Q: The target is the protein component of ribonuclease P from Planctomycetota.

Its sequence: MRLYLRKKQRIVKERDFKTIFAHKCFVSNKMMRLYAAGNGLDFPRFGISISRKCGPAVVRNRLKRLAREAFRLNQHDLPAGRDYLLILTARKPINKEWSTSVMKYHTFESHFLKLVEVLSKKPCFQIDCQEQKTGPENH

The starting nanobody: QVQLQESGGGLVQAGGSLRLSCAASGSTSSIDQMGWYRQAPGKQRELVAVIVAGRIFYADSVKGRFTISRDNAKNTVYLQMDSLRPEDTAVYYCNAGVAGESNPDYWGQGTQVTVSS

Co-folded model of the target and the binder:
Amino acid sequence: MRLYLRKKQRIVKERDFKTIFAHKCFVSNKMMRLYAAGNGLDFPRFGISISRKCGPAVVRNRLKRLAREAFRLNQHDLPAGRDYLLILTARKPINKEWSTSVMKYHTFESHFLKLVEVLSKKPCFQIDCQEQKTGPENH
Amino acid sequence: QVQLQESGGGLVQAGGSLRLSCAASGSTSSIDQMGWYRQAPGKQRELVAVIVAGRIFYADSVKGRFTISRDNAKNTVYLQMDSLRPEDTAVYYCNAGVAGESNPDYWGQGTQVTVSS
Repeated sequence: MRLYLRKKQRIVKERDFKTIFAHKCFVSNKMMRLYAAGNGLDFPRFGISISRKCGPAVVRNRLKRLAREAFRLNQHDLPAGRDYLLILTARKPINKEWSTSVMKYHTFESHFLKLVEVLSKKPCFQIDCQEQKTGPENH
Repeated sequence: QVQLQESGGGLVQAGGSLRLSCAASGSTSSIDQMGWYRQAPGKQRELVAVIVAGRIFYADSVKGRFTISRDNAKNTVYLQMDSLRPEDTAVYYCNAGVAGESNPDYWGQGTQVTVSS
């Protein structure tokens, strides 16, 4: 089982973000919002966007690494055929300057996986799952 | 919780311009996304423009003609619409996403934009 994040599994094209925002299938908690939209592929893709209000660059880069690691380590347990976009929000500072290590990986992972669980039960998500095609695309 | 009020719609000739405004009131400190969607008669609501985490996205049909901006001090988002076409005729809806809510979607009442030939 591969546990690395391939380049093709990253959402980088503006078109893909537009599709996600047009679909508007999401859930959120106090620190993060998770979108999903069907992608027509047989594997999941991941994107992340971090508000500048989340903190200085070193904090934002750490949060970005935590998010990519959470996806990378759990990718085979995520429903396939969807793009997942994680937005980190600044409702409250995730840490103060003095408390730069407040969010540990396992805490972040727990929040991420809970959002995936809730999102996977929404009708907008389950419709995508039922519509996923695995037809003959070798031509 | 959050109330959204659009303004600035109206009737304009093709090639003209309009500026839409959306003022947010209520618990606005938790808004982490704002944008514009539109719905033409008999069609589904579609994305026009959105600001999320400091990034701006436009539908392909409006890119280069429409500009979204935000005044954080007034909790107001704007849509400057230039080079308008009859196909831009629709009800334009402001939308806000609120952090910390399970299903936090707020919509304005909509403002009509009509572009005549």

Where is the site?

A: It spans a helix bearing target Glu14, Phe17, Lys18 and Phe21, strands bearing Arg33, Tyr35 and Ile87, and loop residues such as Lys24. All structures and binding effects described here are computed predictions, not laboratory measurements. Numbering is sequential along each chain, without an antibody scheme.

Q: What does V52F/G97E/D105W do?

A: Binder Val52 rests against target Phe21 and Ile87, Gly97 grazes target Arg33, and Asp105 forms a salt bridge with target Lys24. The modelled interaction gets weaker, so the starting design remains the current lead. No reliable pose emerges, and none of the replacements can be singled out.

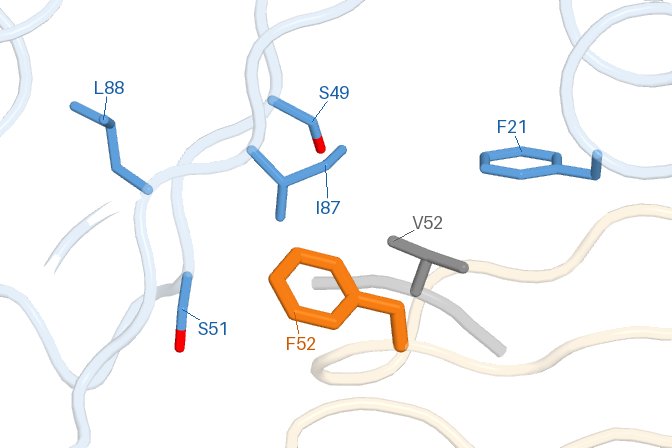
V52F is overlaid on the earlier pose, with the old side chain gray, the new one orange, and target residues including Phe21 and Ile87 blue. Each close-up shows one of several predicted models, with close polar atoms joined by dashes; the text goes by what most predictions agree on, which may be fewer bonds.

Q: And D32T alone?

A: Asp32, in CDR1, lies against target Arg33 and pairs with its charge. Threonine weakens the modelled interaction and is dropped. The lost charge pair may matter in this design, though the candidate's placement is uncertain.

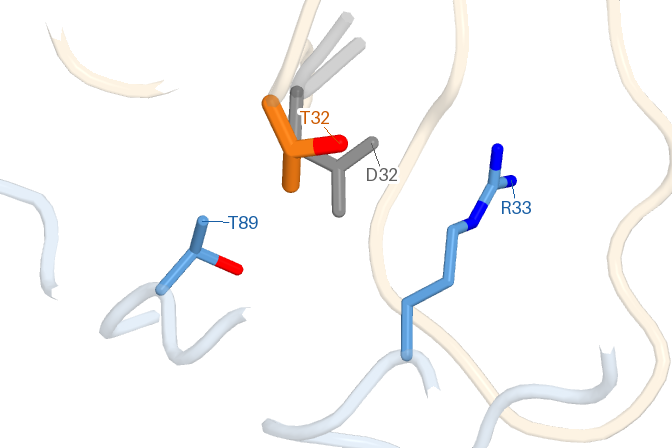
D32T is shown beside target Arg33 and Thr89.

Q: What about G100T?

A: Gly100, in CDR3, only brushes target Ser28. The modelled interaction is weaker, and the lead stands. There is no dependable pose, and so faint a contact does not explain the result.

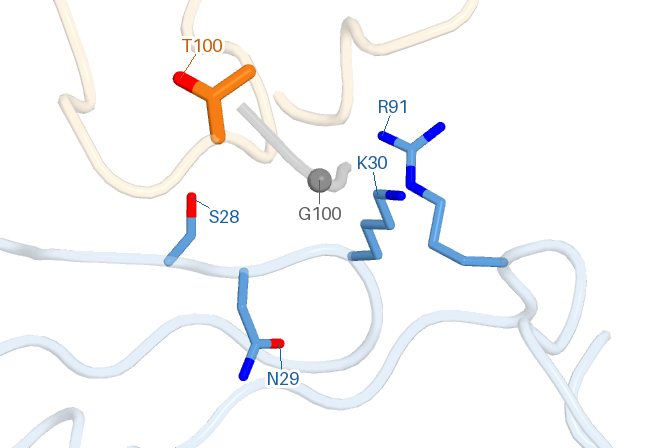
G100T appears near target Ser28, Asn29 and Lys30.

Q: How does F57N/Y58A/G100L fare?

A: In CDR2, Phe57 lies on target Phe17 and Phe21, and the Tyr58 backbone hydrogen-bonds to target Lys18; binder Gly100 skims target Ser28. This candidate is set aside with a weaker modelled interaction. Its pose is unresolved, but lost aromatic packing is one plausible cause.

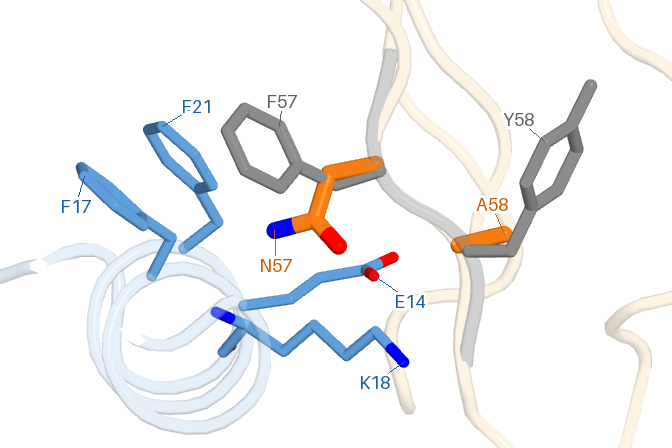
F57N and Y58A are overlaid on the earlier pose by target Phe17, Lys18 and Phe21.

Q: What happens with G97L/G100T/E101D?

A: These CDR3 residues hardly reach the target, Gly97 at its Arg33, and Gly100 and Glu101 at its Ser28. The modelled interaction gets much stronger, making this the current lead. Leu97 packs against target Phe26 and Arg33, the Thr100 backbone hydrogen-bonds to target Ser28, and Asp101 rests on target Lys30 and hydrogen-bonds to its backbone. Binder Phe57 also gains contact with target Lys18. The loop probably benefits from settling onto the target, but no single replacement earns the credit, and G100T alone is unfavorable.

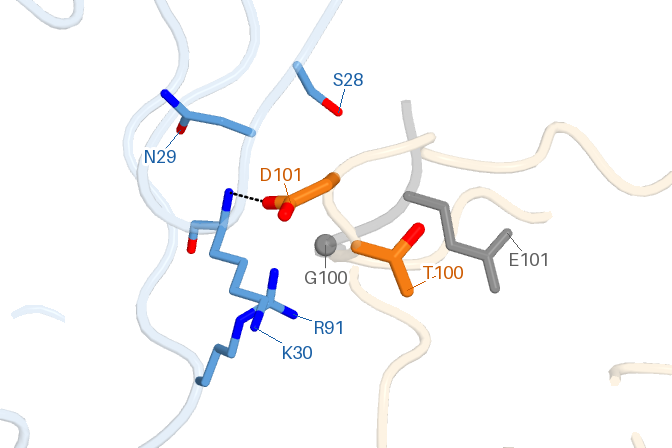
E101D and G100T are shown near target Ser28 and Lys30, with the old binder overlaid on the new pose.

Q: From that lead, what does V52M/R55Y/F57H do?

A: In CDR2, Val52 touches target Phe21, Arg55 grazes target Phe17 and Ser49, and Phe57 nestles among target Glu14, Phe17, Lys18 and Phe21. A much weaker modelled interaction leaves the lead unchanged. Disturbed hydrophobic packing against the helix could be responsible, though no trustworthy pose confirms it.

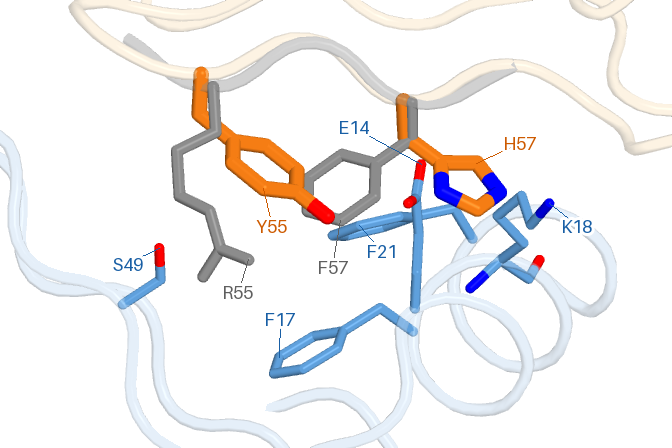
F57H and R55Y are overlaid on the earlier pose near target Phe17, Phe21 and Ser49.

Q: And A53N?

A: Ala53, in CDR2, sits against target Ser49 and Ser51. The modelled interaction strengthens, and this candidate becomes the current lead. Asn53 hydrogen-bonds to both the backbone and side chain of target Ser49 while packing against Ile50 and Ser51. Its neutral amide, able to donate and accept hydrogen bonds, seems to suit polar groups that alanine cannot satisfy.

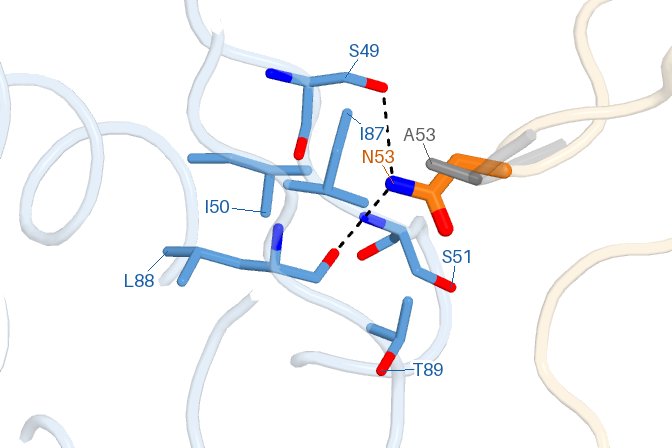
A53N is shown with target Ser49, Ile50 and Ser51.

Q: What comes of Y58V/L97F/D105L?

A: Binder Tyr58 bonds through its backbone to target Lys18, Leu97 lies on target Phe26 and Arg33, and Asp105 pairs with target Lys24 and touches Phe26. The modelled interaction weakens sharply, so none is kept. With no settled pose, crowding at binder position 97 and the lost salt bridge are only possible explanations.

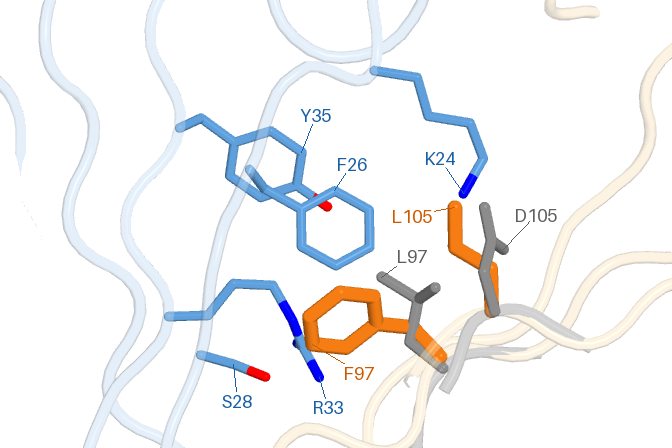
L97F and D105L are overlaid on the earlier pose by target Lys24, Phe26 and Arg33.

Q: What about F57A?

A: Binder Phe57 covers target Glu14, Phe17, Lys18 and Phe21. With alanine, the modelled interaction becomes far weaker, and the lead holds. Ala57 reaches only target Lys18, and the nanobody shifts; among other changes, its Tyr37 hydrogen-bonds to target Lys24 instead of the Phe21 backbone. The ring appears to anchor the binder across a patch too broad for a methyl group.

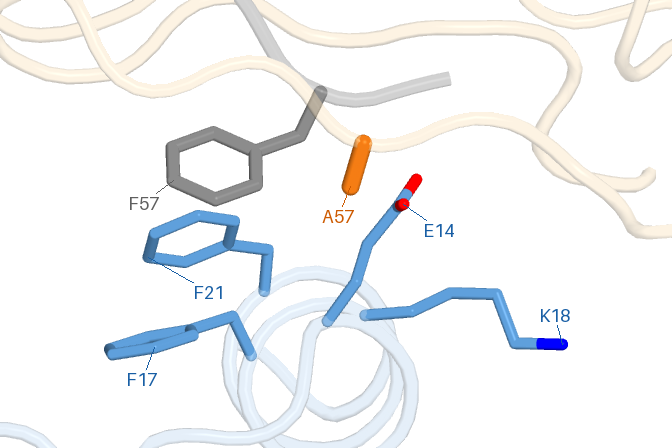
F57A is shown with target Glu14, Phe17, Lys18 and Phe21.

Q: How does D32T fare on the current lead?

A: Here binder Asp32 forms a salt bridge with target Arg33 and touches Thr89. The modelled interaction stays about the same, and the lead keeps aspartate. Thr32 hydrogen-bonds to target Arg33 and still touches Thr89. Binder Gln33 gains a hydrogen bond to target Arg33, Ala99 meets target Lys30, and the Thr100 backbone regains its bond to target Ser28. These contacts may offset the lost charge pair, which would explain why this replacement is tolerated here but not in the starting design.

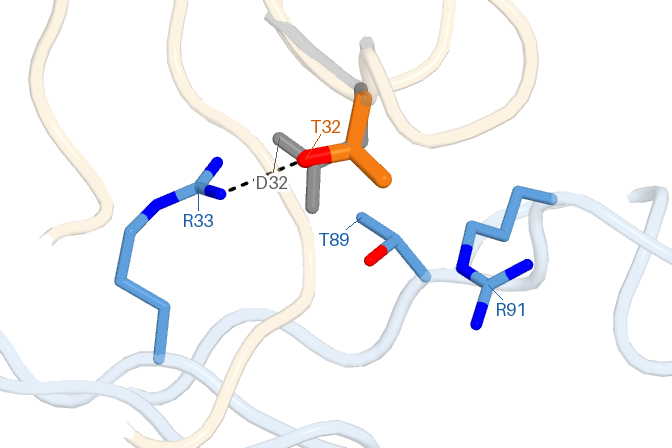
D32T appears with target Arg33, Thr89 and Arg91.

Q: What does D32Y/V50R/V52I do?

A: Binder Asp32 meets target Arg33 and Thr89, while Val50 and Val52 in CDR2 both press on target Phe21. The candidate is discarded, its modelled interaction much weaker. It cannot be placed reliably, but a long, charged arginine may fit poorly where a small hydrophobic residue meets the ring.

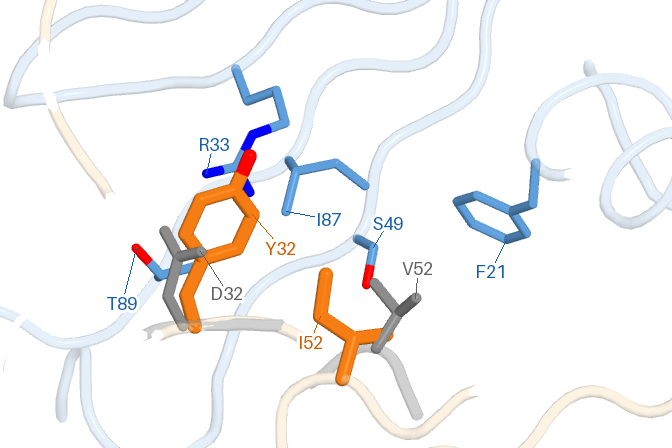
D32Y and V52I are overlaid on the earlier pose near target Phe21 and Arg33.

Q: And N53S/V98W/N103Y?

A: Binder Asn53 hydrogen-bonds to target Ser49; in CDR3, Val98 brushes target Arg33 and Asn103 has no consistent partner. The modelled interaction gets far weaker, and the lead stays. Serine may be too short to keep the amide's bonds, but the pose is uncertain and the added aromatics could also be responsible.

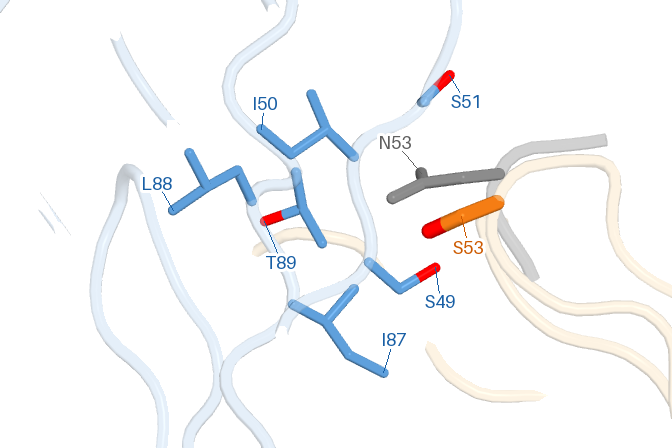
N53S is shown beside target Ser49, Ile50 and Ser51.

Q: What happens with V52I/F57Y/D105P?

A: Binder Val52 touches target Phe21, Phe57 lies along the target helix, and Asp105 meets target Lys24 and Phe26. Together the replacements greatly weaken the modelled interaction and are dropped. No clear pose results. Proline removes a salt bridge and restricts the backbone, which may matter, although the milder changes cannot be cleared.

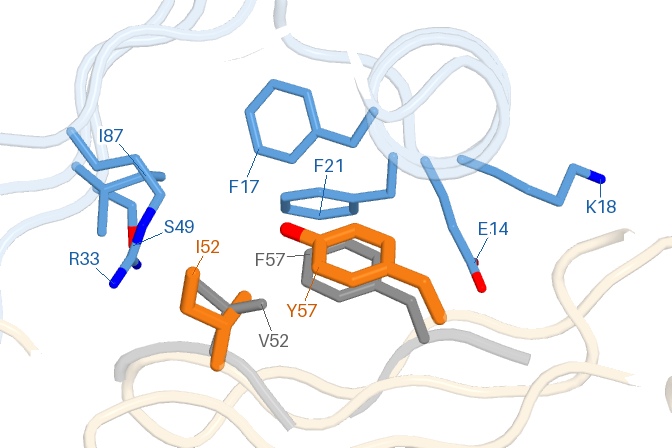
F57Y and V52I appear near target Phe17, Lys18 and Phe21.

Q: What about N53D?

A: Binder Asn53 bonds to target Ser49 and rests against Ile50 and Ser51. Despite aspartate's similar shape, the modelled interaction is much weaker, so asparagine stays. The pose is unreliable, but aspartate's side chain cannot donate a hydrogen bond and its charge is costly to bury, which may explain why it does worse than even alanine.

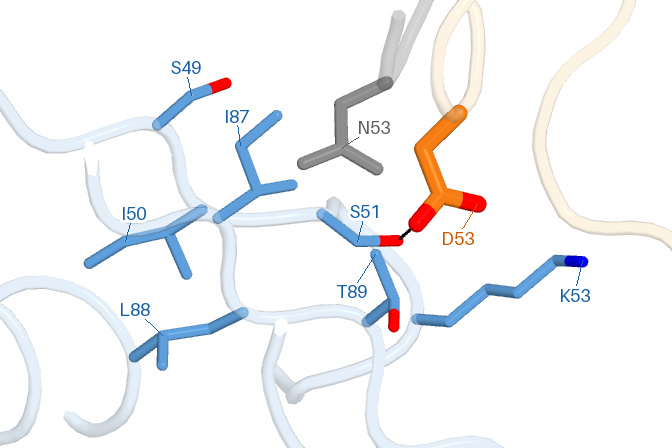
N53D is shown with target Ser49, Ser51 and Lys53.

Q: And Q33E?

A: Gln33, in CDR1, hydrogen-bonds to target Tyr35. The modelled interaction gets weaker, and glutamine is retained. Yet Glu33 keeps that bond, packs against target Tyr35 and adds a salt bridge to target Arg33, while a like-charge approach between binder Lys63 and target Lys18 disappears. The contacts do not explain this outcome.

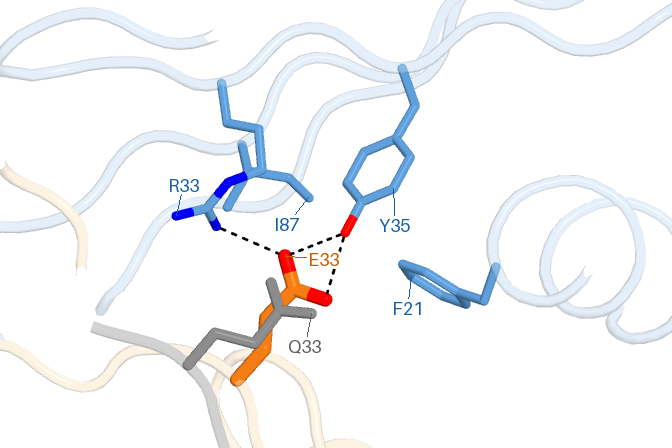
Q33E appears beside target Arg33 and Tyr35.

Q: Which design comes out best overall?

A: The one carrying A53N/G97L/G100T/E101D. Its modelled interaction is much stronger than the starting design's, and its interface is predicted with moderate confidence.

Its sequence: QVQLQESGGGLVQAGGSLRLSCAASGSTSSIDQMGWYRQAPGKQRELVAVIVNGRIFYADSVKGRFTISRDNAKNTVYLQMDSLRPEDTAVYYCNALVATDSNPDYWGQGTQVTVSS

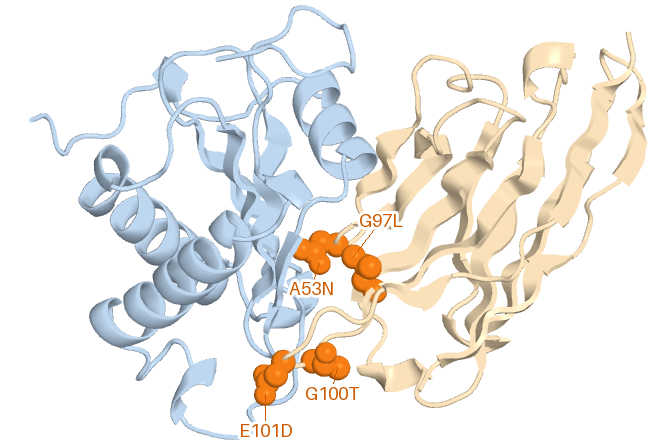
The final complex shows the target in pale blue and the binder in pale orange, with side chains that differ from the start as orange spheres.

Q: What does this target want from a binder?

A: The predictions favor hydrophobic cover for the target helix, with binder Phe57 spanning it and the compact Val50 and Val52 on target Phe21. They favor a neutral amide at binder position 53, facing target Ser49. In CDR3 they favor Leu97, Thr100 and Asp101 as a set, reaching target Phe26, Arg33 and Lys30.

Around these, binder Asp32, Asp60 and Asp105 pair with target Arg33, Lys18 and Lys24 respectively, though threonine serves about as well at position 32 in the final design. Framework Tyr37 and Trp107 also rest on target Lys24, but no candidate tests them.

The predictions disfavor shrinking binder Phe57 to alanine and turning Asn53 or Gln33 into their acidic counterparts, even beside a positive target residue. Candidates replacing binder Val52 or Asp105 also all fare worse, although always alongside other replacements.